The target is a polyketide cyclase / dehydrase and lipid transport protein from Actinomycetes: MERPPWVRSVSPPRRVWVQVRRLLRPGVDDYGPRNSAALRVEPEVPGMLHEWIQREEGGWLGMVTVQLVSADEQWSLTVTIPVPAHLIRRRGMTRRDRLRDERRTHG

The starting binder is a nanobody of 117 residues: QLQLVESGGGLVQAGGSLRLSCTASGSVLVQGWFRQGPGKEREFVAYIIIDFGRAYYADSVKGRFTISRDNAKNTLYLQMNSLKSEDTAVYYCAAEFFYGSDLLEVWGKGTRVTVSS

A model of the two together, with the target as the first chain:
Amino acid sequence: MERPPWVRSVSPPRRVWVQVRRLLRPGVDDYGPRNSAALRVEPEVPGMLHEWIQREEGGWLGMVTVQLVSADEQWSLTVTIPVPAHLIRRRGMTRRDRLRDERRTHG
Amino acid sequence: QLQLVESGGGLVQAGGSLRLSCTASGSVLVQGWFRQGPGKEREFVAYIIIDFGRAYYADSVKGRFTISRDNAKNTLYLQMNSLKSEDTAVYYCAAEFFYGSDLLEVWGKGTRVTVSS
């Protein structure tokens, strides 16, 4: 069976940023005591986009694999999640990023 | 040190088979294969999402190539069957390594595959 047109592979997988804080925002009553061993929700995280799936309403969800990390960095979770297209943007290595990486590798 | 080490390249006759290996020095989110033939641009071959086990293939290799991973050995495999002269290339392993809260793209040095008729 051929793939339906509303499921589109991204080959090769694309390097992206996902705005996870917007995606995973807690409700008003979901706040409690701070726990540094619990999951940190950064404004955005890097990920790999490998598929687009169309919603019934016509919009697109990107299937993005990301790593979520605890606030104390002692554990992590790798998951593939559907992300609305407007919360995804391309991720590349800029000239500035390469120069920063070169300085870090001398130690 | 973040690195990928490929092996398994060589000379093989058309219609034959070859298996490439790529061992990662650390934990990776995704790992895959690209290739560059003589006078051509580098092109995607196959990719796997490690924890999900889902594989993606270029149209030119579907049905002939199979990607798989031995997680205990941290090693990616590419089984190449029904090889054609057009498959002649240097095959590069690539991966996105976990590095703190970032993902860093790393490439191997490549392994040469030559398909003779």

The site is a surface of target strands bearing Arg15, Met48, His50, Thr65 to Gln67 and Thr78 to Thr80, bordered by the Val10 to Pro13 loop and by Arg91. The nanobody meets it with its three binding loops (CDRs) and part of its framework. Numbering is sequential along each chain and follows no antibody scheme. All structures and changes in binding are computed predictions, unconfirmed by measurement. Each step is compared with the reference, the best design so far.

Step 1. Introduce Y56N and what you get is a predicted decline in binding. Binder Tyr56, just beyond CDR2, rests against target His50 and hydrogen bonds to it. Asparagine is shorter and more polar, but the variant cannot be placed reliably, so the cause of the decline stays open. The starting design remains the reference.

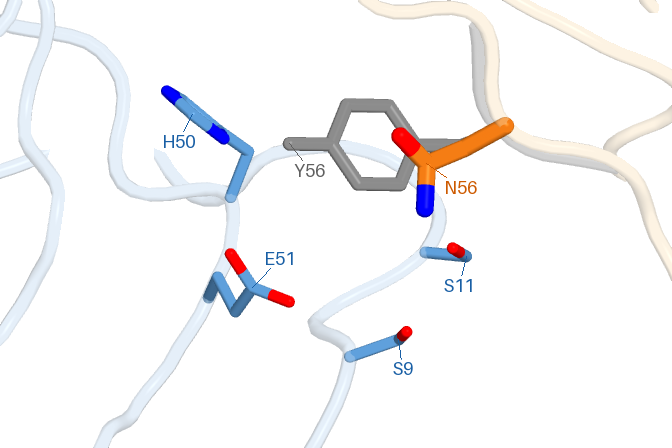
Y56N beside target His50 and Glu51, with the old side chain gray, the new one orange and target residues blue. These views use one predicted model apiece and draw its polar contacts as dashes; the text counts only contacts that most of the models share.

Step 2. With D102R, the binder is predicted to hold the target more loosely. Asp102, in CDR3, only grazes target Trp17 and Pro46, and the arginine variant has no dependable structure. A positive charge may be unwelcome in a loop that lies against target Arg15 and Arg91. Asp102 stays.

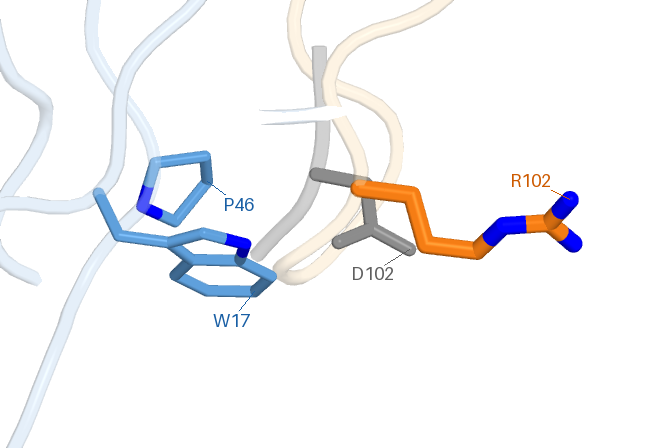
D102R with target Trp17 and Pro46.

Step 3. Introducing Y56G is expected to leave binding about intact. Glycine gives up the contacts with target His50 and merely brushes target Ser11, against which binder Tyr47 now also rests. The ring at 56 thus seems dispensable, which suggests that step 1 reflects something about asparagine itself. The reference keeps Tyr56.

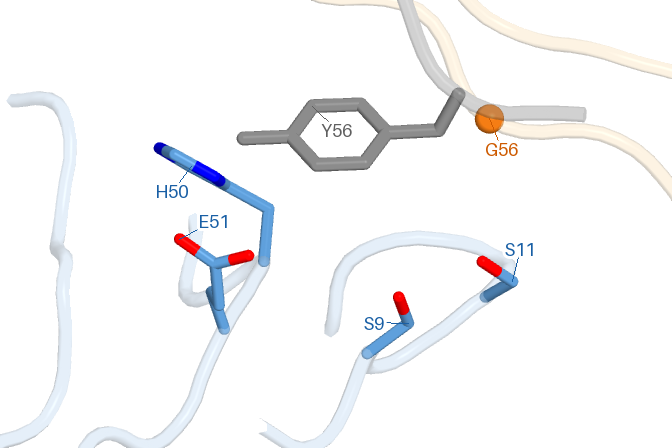
Y56G with target Ser9, Ser11 and His50.

Step 4. Bearing the L29A substitution, the binder is predicted to bind more strongly. In CDR1, Leu29 lies against target Thr65 and Thr78, whereas alanine meets target Met48 and the whole binder shifts. Binder Val30 reaches target Pro13, binder Tyr47 hydrogen bonds to target Ser11, and binder Asp51 meets target Val79. Framework Phe34 and Phe44 lose their hold on the target loop. The smaller side chain may allow a better overall seating, and this variant becomes the reference.

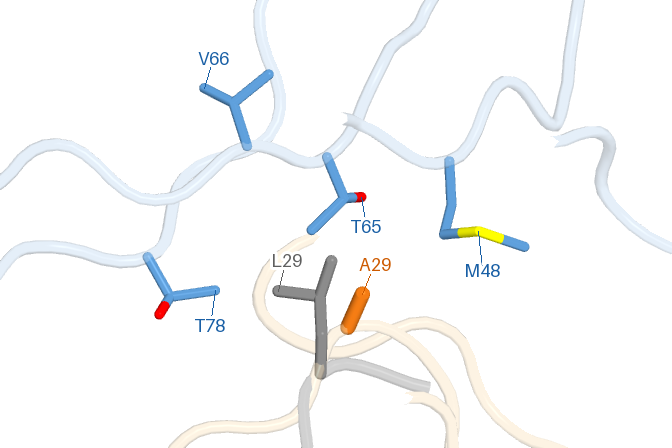
L29A with target Met48, Thr65 and Thr78.

Step 5. Relative to the reference, F98Y makes a far poorer binder in the prediction. Phe98, in CDR3, lies across target Thr65, Val66 and Gln67. The tyrosine variant has no trustworthy placement, but since it adds only a hydroxyl, the ring tip probably lacks room or a polar partner. Phe98 is retained.

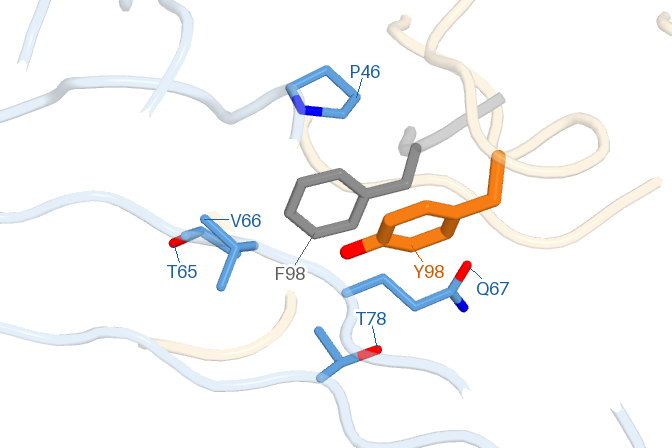
F98Y with target Thr65, Val66 and Gln67.

Step 6. The A29W+Y47Q change greatly hurts predicted binding. In the reference, binder Ala29 touches target Met48, while binder Tyr47 hydrogen bonds to target Ser11 and leans on target Pro13. The variant's own contacts are uncertain. Added bulk at 29, a missing ring at 47, or both could be responsible, and neither substitution is kept.

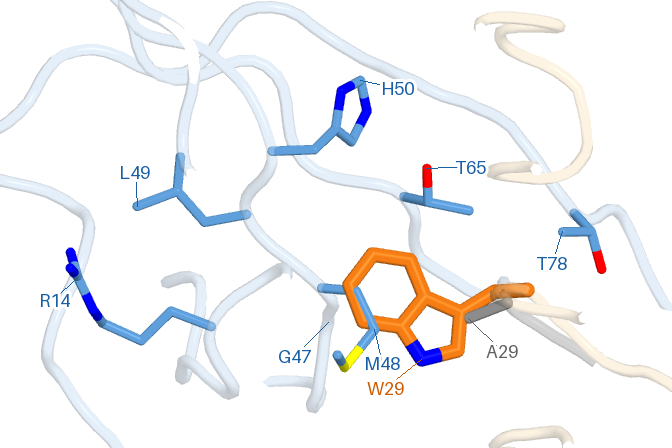
A29W laid onto the earlier design's pose, with target Met48, Thr65 and Thr78.

Step 7. Introduce R54K and you get essentially no shift in computed binding. Binder Arg54 forms a salt bridge with target Glu51 while sitting near the like charge of target Arg3. Lysine preserves both relationships and also touches Arg3, so either positive side chain appears to serve. Arg54 stays.

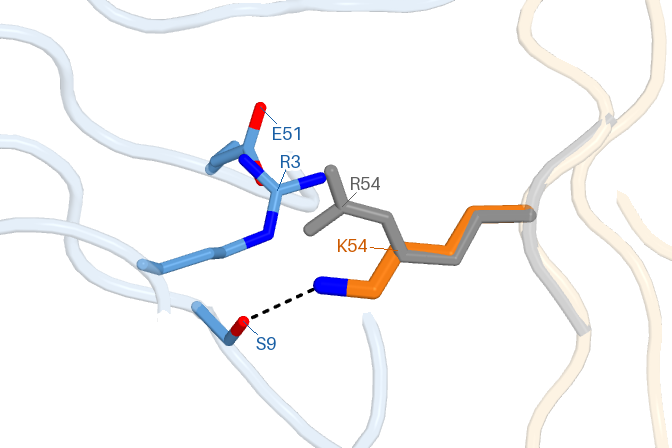
R54K with target Arg3 and Glu51, the old binder laid onto the new pose.

Step 8. Once E105D is made, the binder is predicted to bind far more loosely. Glu105, late in CDR3, has no steady target contact in this reference, and the variant cannot be positioned with confidence. Aspartate keeps the charge and is one methylene shorter, but the contacts do not explain so large a loss. Glu105 is kept.

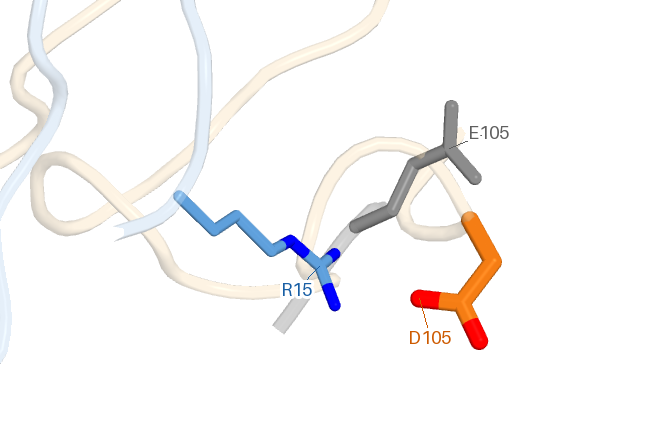
E105D laid onto the earlier design's pose, with target Arg15.

Step 9. Introducing I49V is expected to raise binding. Both side chains, at the start of CDR2, press on target His50. With valine, binder Phe34 and Phe44 regain target Pro12 and Ser11 respectively. Binder Tyr47 gains target His50 but loses its hydrogen bond to Ser11, and binder Ala29 leaves target Met48. Trimming one carbon may let the framework settle closer to the target loop. The new reference carries L29A+I49V.

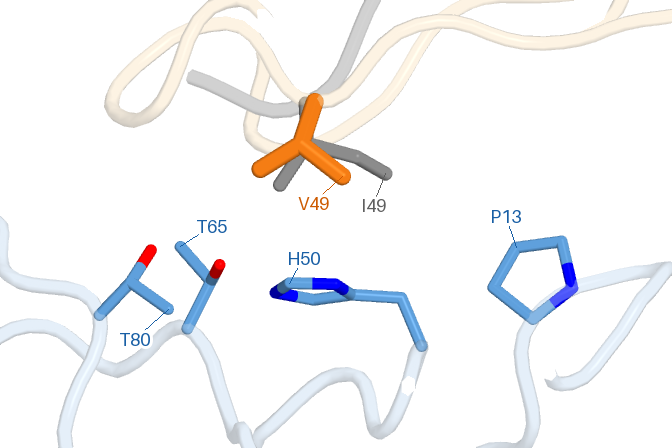
I49V with target Pro13, His50 and Thr65.

Step 10. Bearing Y47L+F98I, the binder is modelled as binding less strongly. Binder Tyr47 now hydrogen bonds to the backbone of target Val10 and covers target Ser11, Pro12, Pro13 and His50, of which leucine keeps only Pro13. Binder Phe98 spans target Val66, Gln67 and Thr78, of which isoleucine keeps only Gln67. The binder shifts, gaining a salt bridge from its Glu96 to target Arg91 but losing packing at its Val30 and Leu103. Both aliphatic replacements cover less than the rings do, though this step cannot divide the blame. The reference stands.

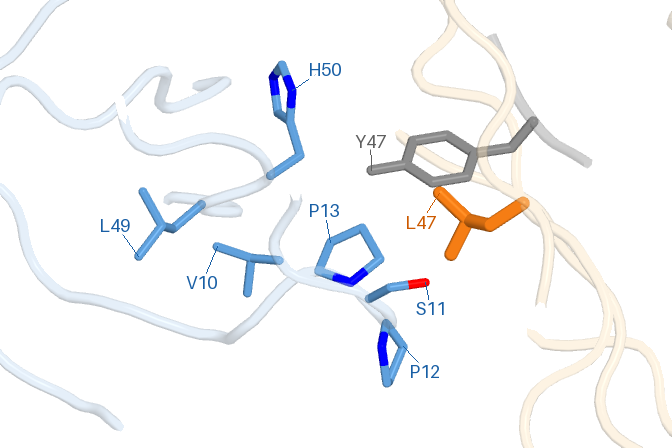
Y47L with target Val10 to Pro13 and His50.

Step 11. Relative to the reference, V49T yields a poorer predicted binder. Threonine has nearly valine's shape and still touches target His50. Binder Asp51 and Phe98 lose target Thr78, while Phe98 gains target Thr65 and binder Ala29 regains target Met48. Exchanging a methyl for a hydroxyl probably costs something in a packed position. Val49 remains.

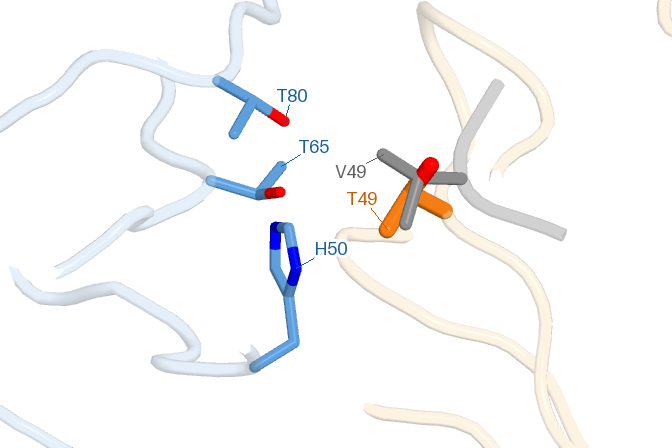
V49T with target His50, Thr65 and Thr80.

Step 12. The V30G change is predicted to hurt binding severely. Binder Val30 bridges target Pro13 and Met48, and no reliable arrangement emerges without it. Glycine removes that hydrophobic bridge and may also loosen CDR1. Val30 is retained.

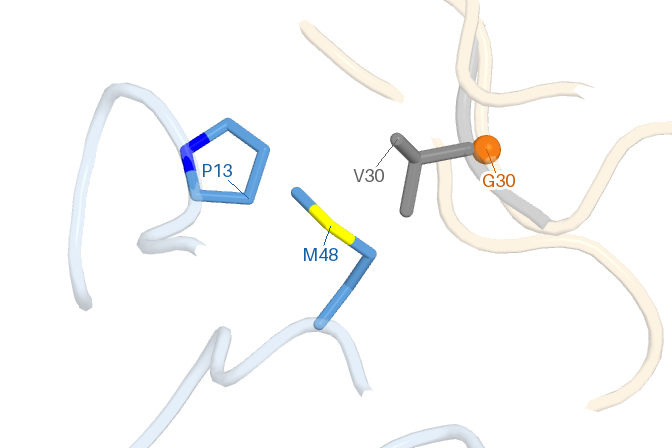
V30G laid onto the earlier design's pose, with target Pro13 and Met48.

Step 13. Introduce F52I and what you get is an improvement in predicted binding. Both residues, in CDR2, lie against target Thr80, and no other contact changes, so the contacts do not account for the gain. A compact branched side chain may simply fit there more easily. F52I joins the reference.

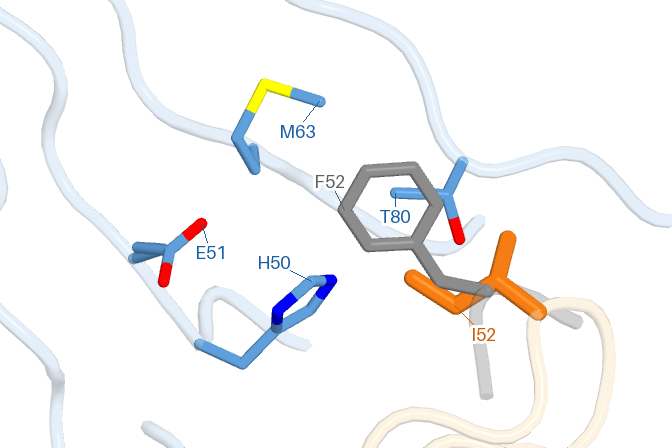
F52I with target Met63 and Thr80.

Step 14. With V49P, the binder is expected to bind far more loosely. Proline still touches target His50, and there is even new packing, from binder Asp51 to target Thr80 and from binder Arg54 and Tyr56 to target Glu51. The cause may lie within the nanobody, since proline lacks an amide hydrogen and fits poorly in a strand. Val49 stays.

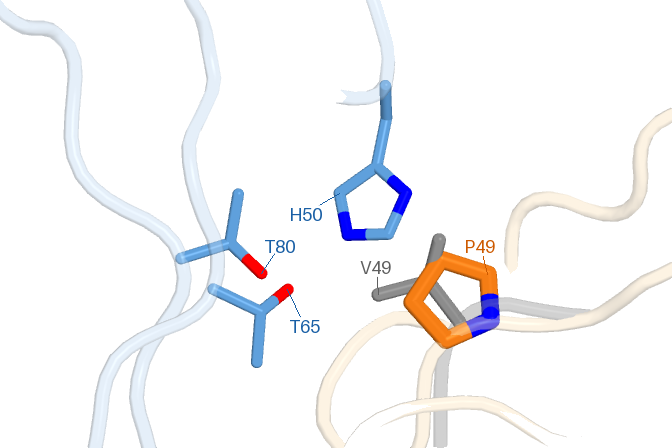
V49P with target His50, Thr65 and Thr80.

Step 15. Introducing Y47L alone lowers computed binding sharply. Leucine again keeps only target Pro13, giving up the hydrogen bond to target Val10 and the rest of the ring's packing. Binder Phe34, Phe44 and Ile52 lose contacts too, and new ones from binder Tyr56 to target Ser11 and His50 evidently do not compensate. This isolates the value of Tyr47, whose ring and hydroxyl appear to anchor the framework on the target loop. It is kept.

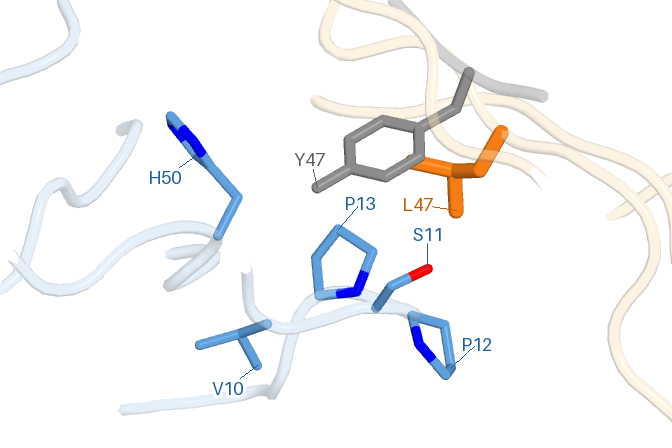
Y47L with target Val10, Ser11, Pro12, Pro13 and His50.

Step 16. Bearing D51L+E96W, the binder is predicted to bind more strongly. Binder Asp51 touches target Thr78 and hydrogen bonds to target Thr80, whereas leucine lies along target Thr78 and Val79. In CDR3, Glu96 rests on target Arg15 and Met48 and forms a salt bridge with that arginine. Tryptophan gives up the charge pair, keeps both packing partners and extends to target Pro13. Binder Leu103 gains target Arg15, and binder Phe98 trades target Thr78 for Thr65. Broader nonpolar coverage seems to outweigh the lost polar bonds, although neither substitution can be credited alone. Both enter the reference.

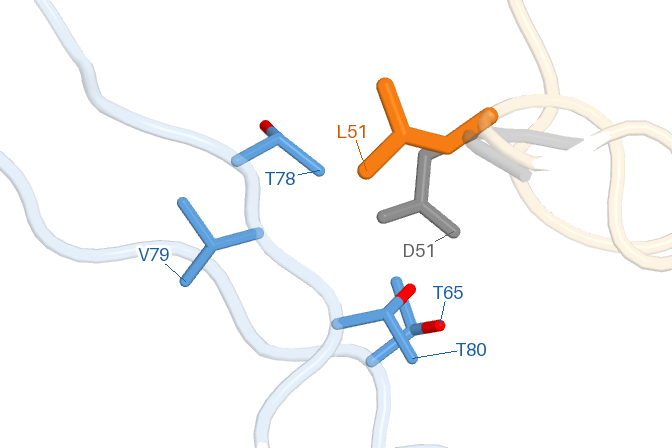
D51L with target Thr78, Val79 and Thr80.

Step 17. Relative to the reference, L103I makes a roughly equivalent binder in the prediction. Either isomer nestles against target Arg15, Pro46, Gly47 and Met48, with a hydrogen bond from its backbone to Arg15. Isoleucine lacks a second such bond, to target Arg91, at little apparent cost. Leu103 stays.

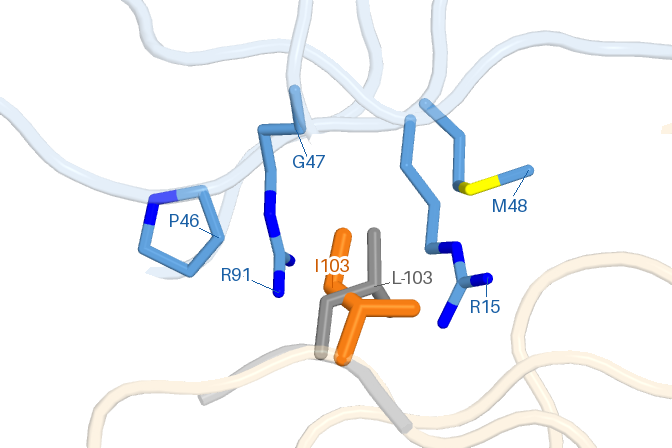
L103I with target Arg15, Pro46, Met48 and Arg91.

The best design in the series carries L29A+I49V+D51L+F52I+E96W. Its interface is modelled with confidence, and it is predicted to bind far better than the start. Its sequence is: QLQLVESGGGLVQAGGSLRLSCTASGSVAVQGWFRQGPGKEREFVAYIVILIGRAYYADSVKGRFTISRDNAKNTLYLQMNSLKSEDTAVYYCAAWFFYGSDLLEVWGKGTRVTVSS

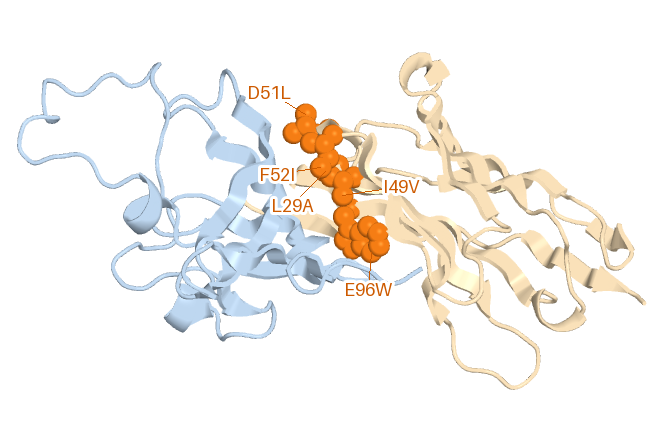
The whole final complex, with the target pale blue, the binder pale orange and the side chains that differ from the start as orange spheres.

Against this target, the predictions favor aromatic anchors surrounded by compact hydrophobic side chains. Binder position 47 calls for tyrosine, spanning the target's Val10 to Pro13 loop and His50, with framework Phe34 and Phe44 alongside. Position 98 favors phenylalanine over target Thr65 to Gln67. Among the binder's smaller residues, the preferences are alanine at 29, valine at 30 and 49, and isoleucine at 52, with leucine or isoleucine at 103. Binder Leu51 and Trp96 are favored as a pair over the two acids they replace.

Binder position 54 accepts arginine or lysine opposite target Glu51, and position 56 tolerates glycine but not asparagine. Asp102 and Glu105 are best left in CDR3, the latter pairing with target Arg15 in the final model. The predictions advise against leucine at 29 or 47, glycine at 30, a hydroxyl at 49 or 98, proline at 49, arginine at 102 and a shortened acid at 105.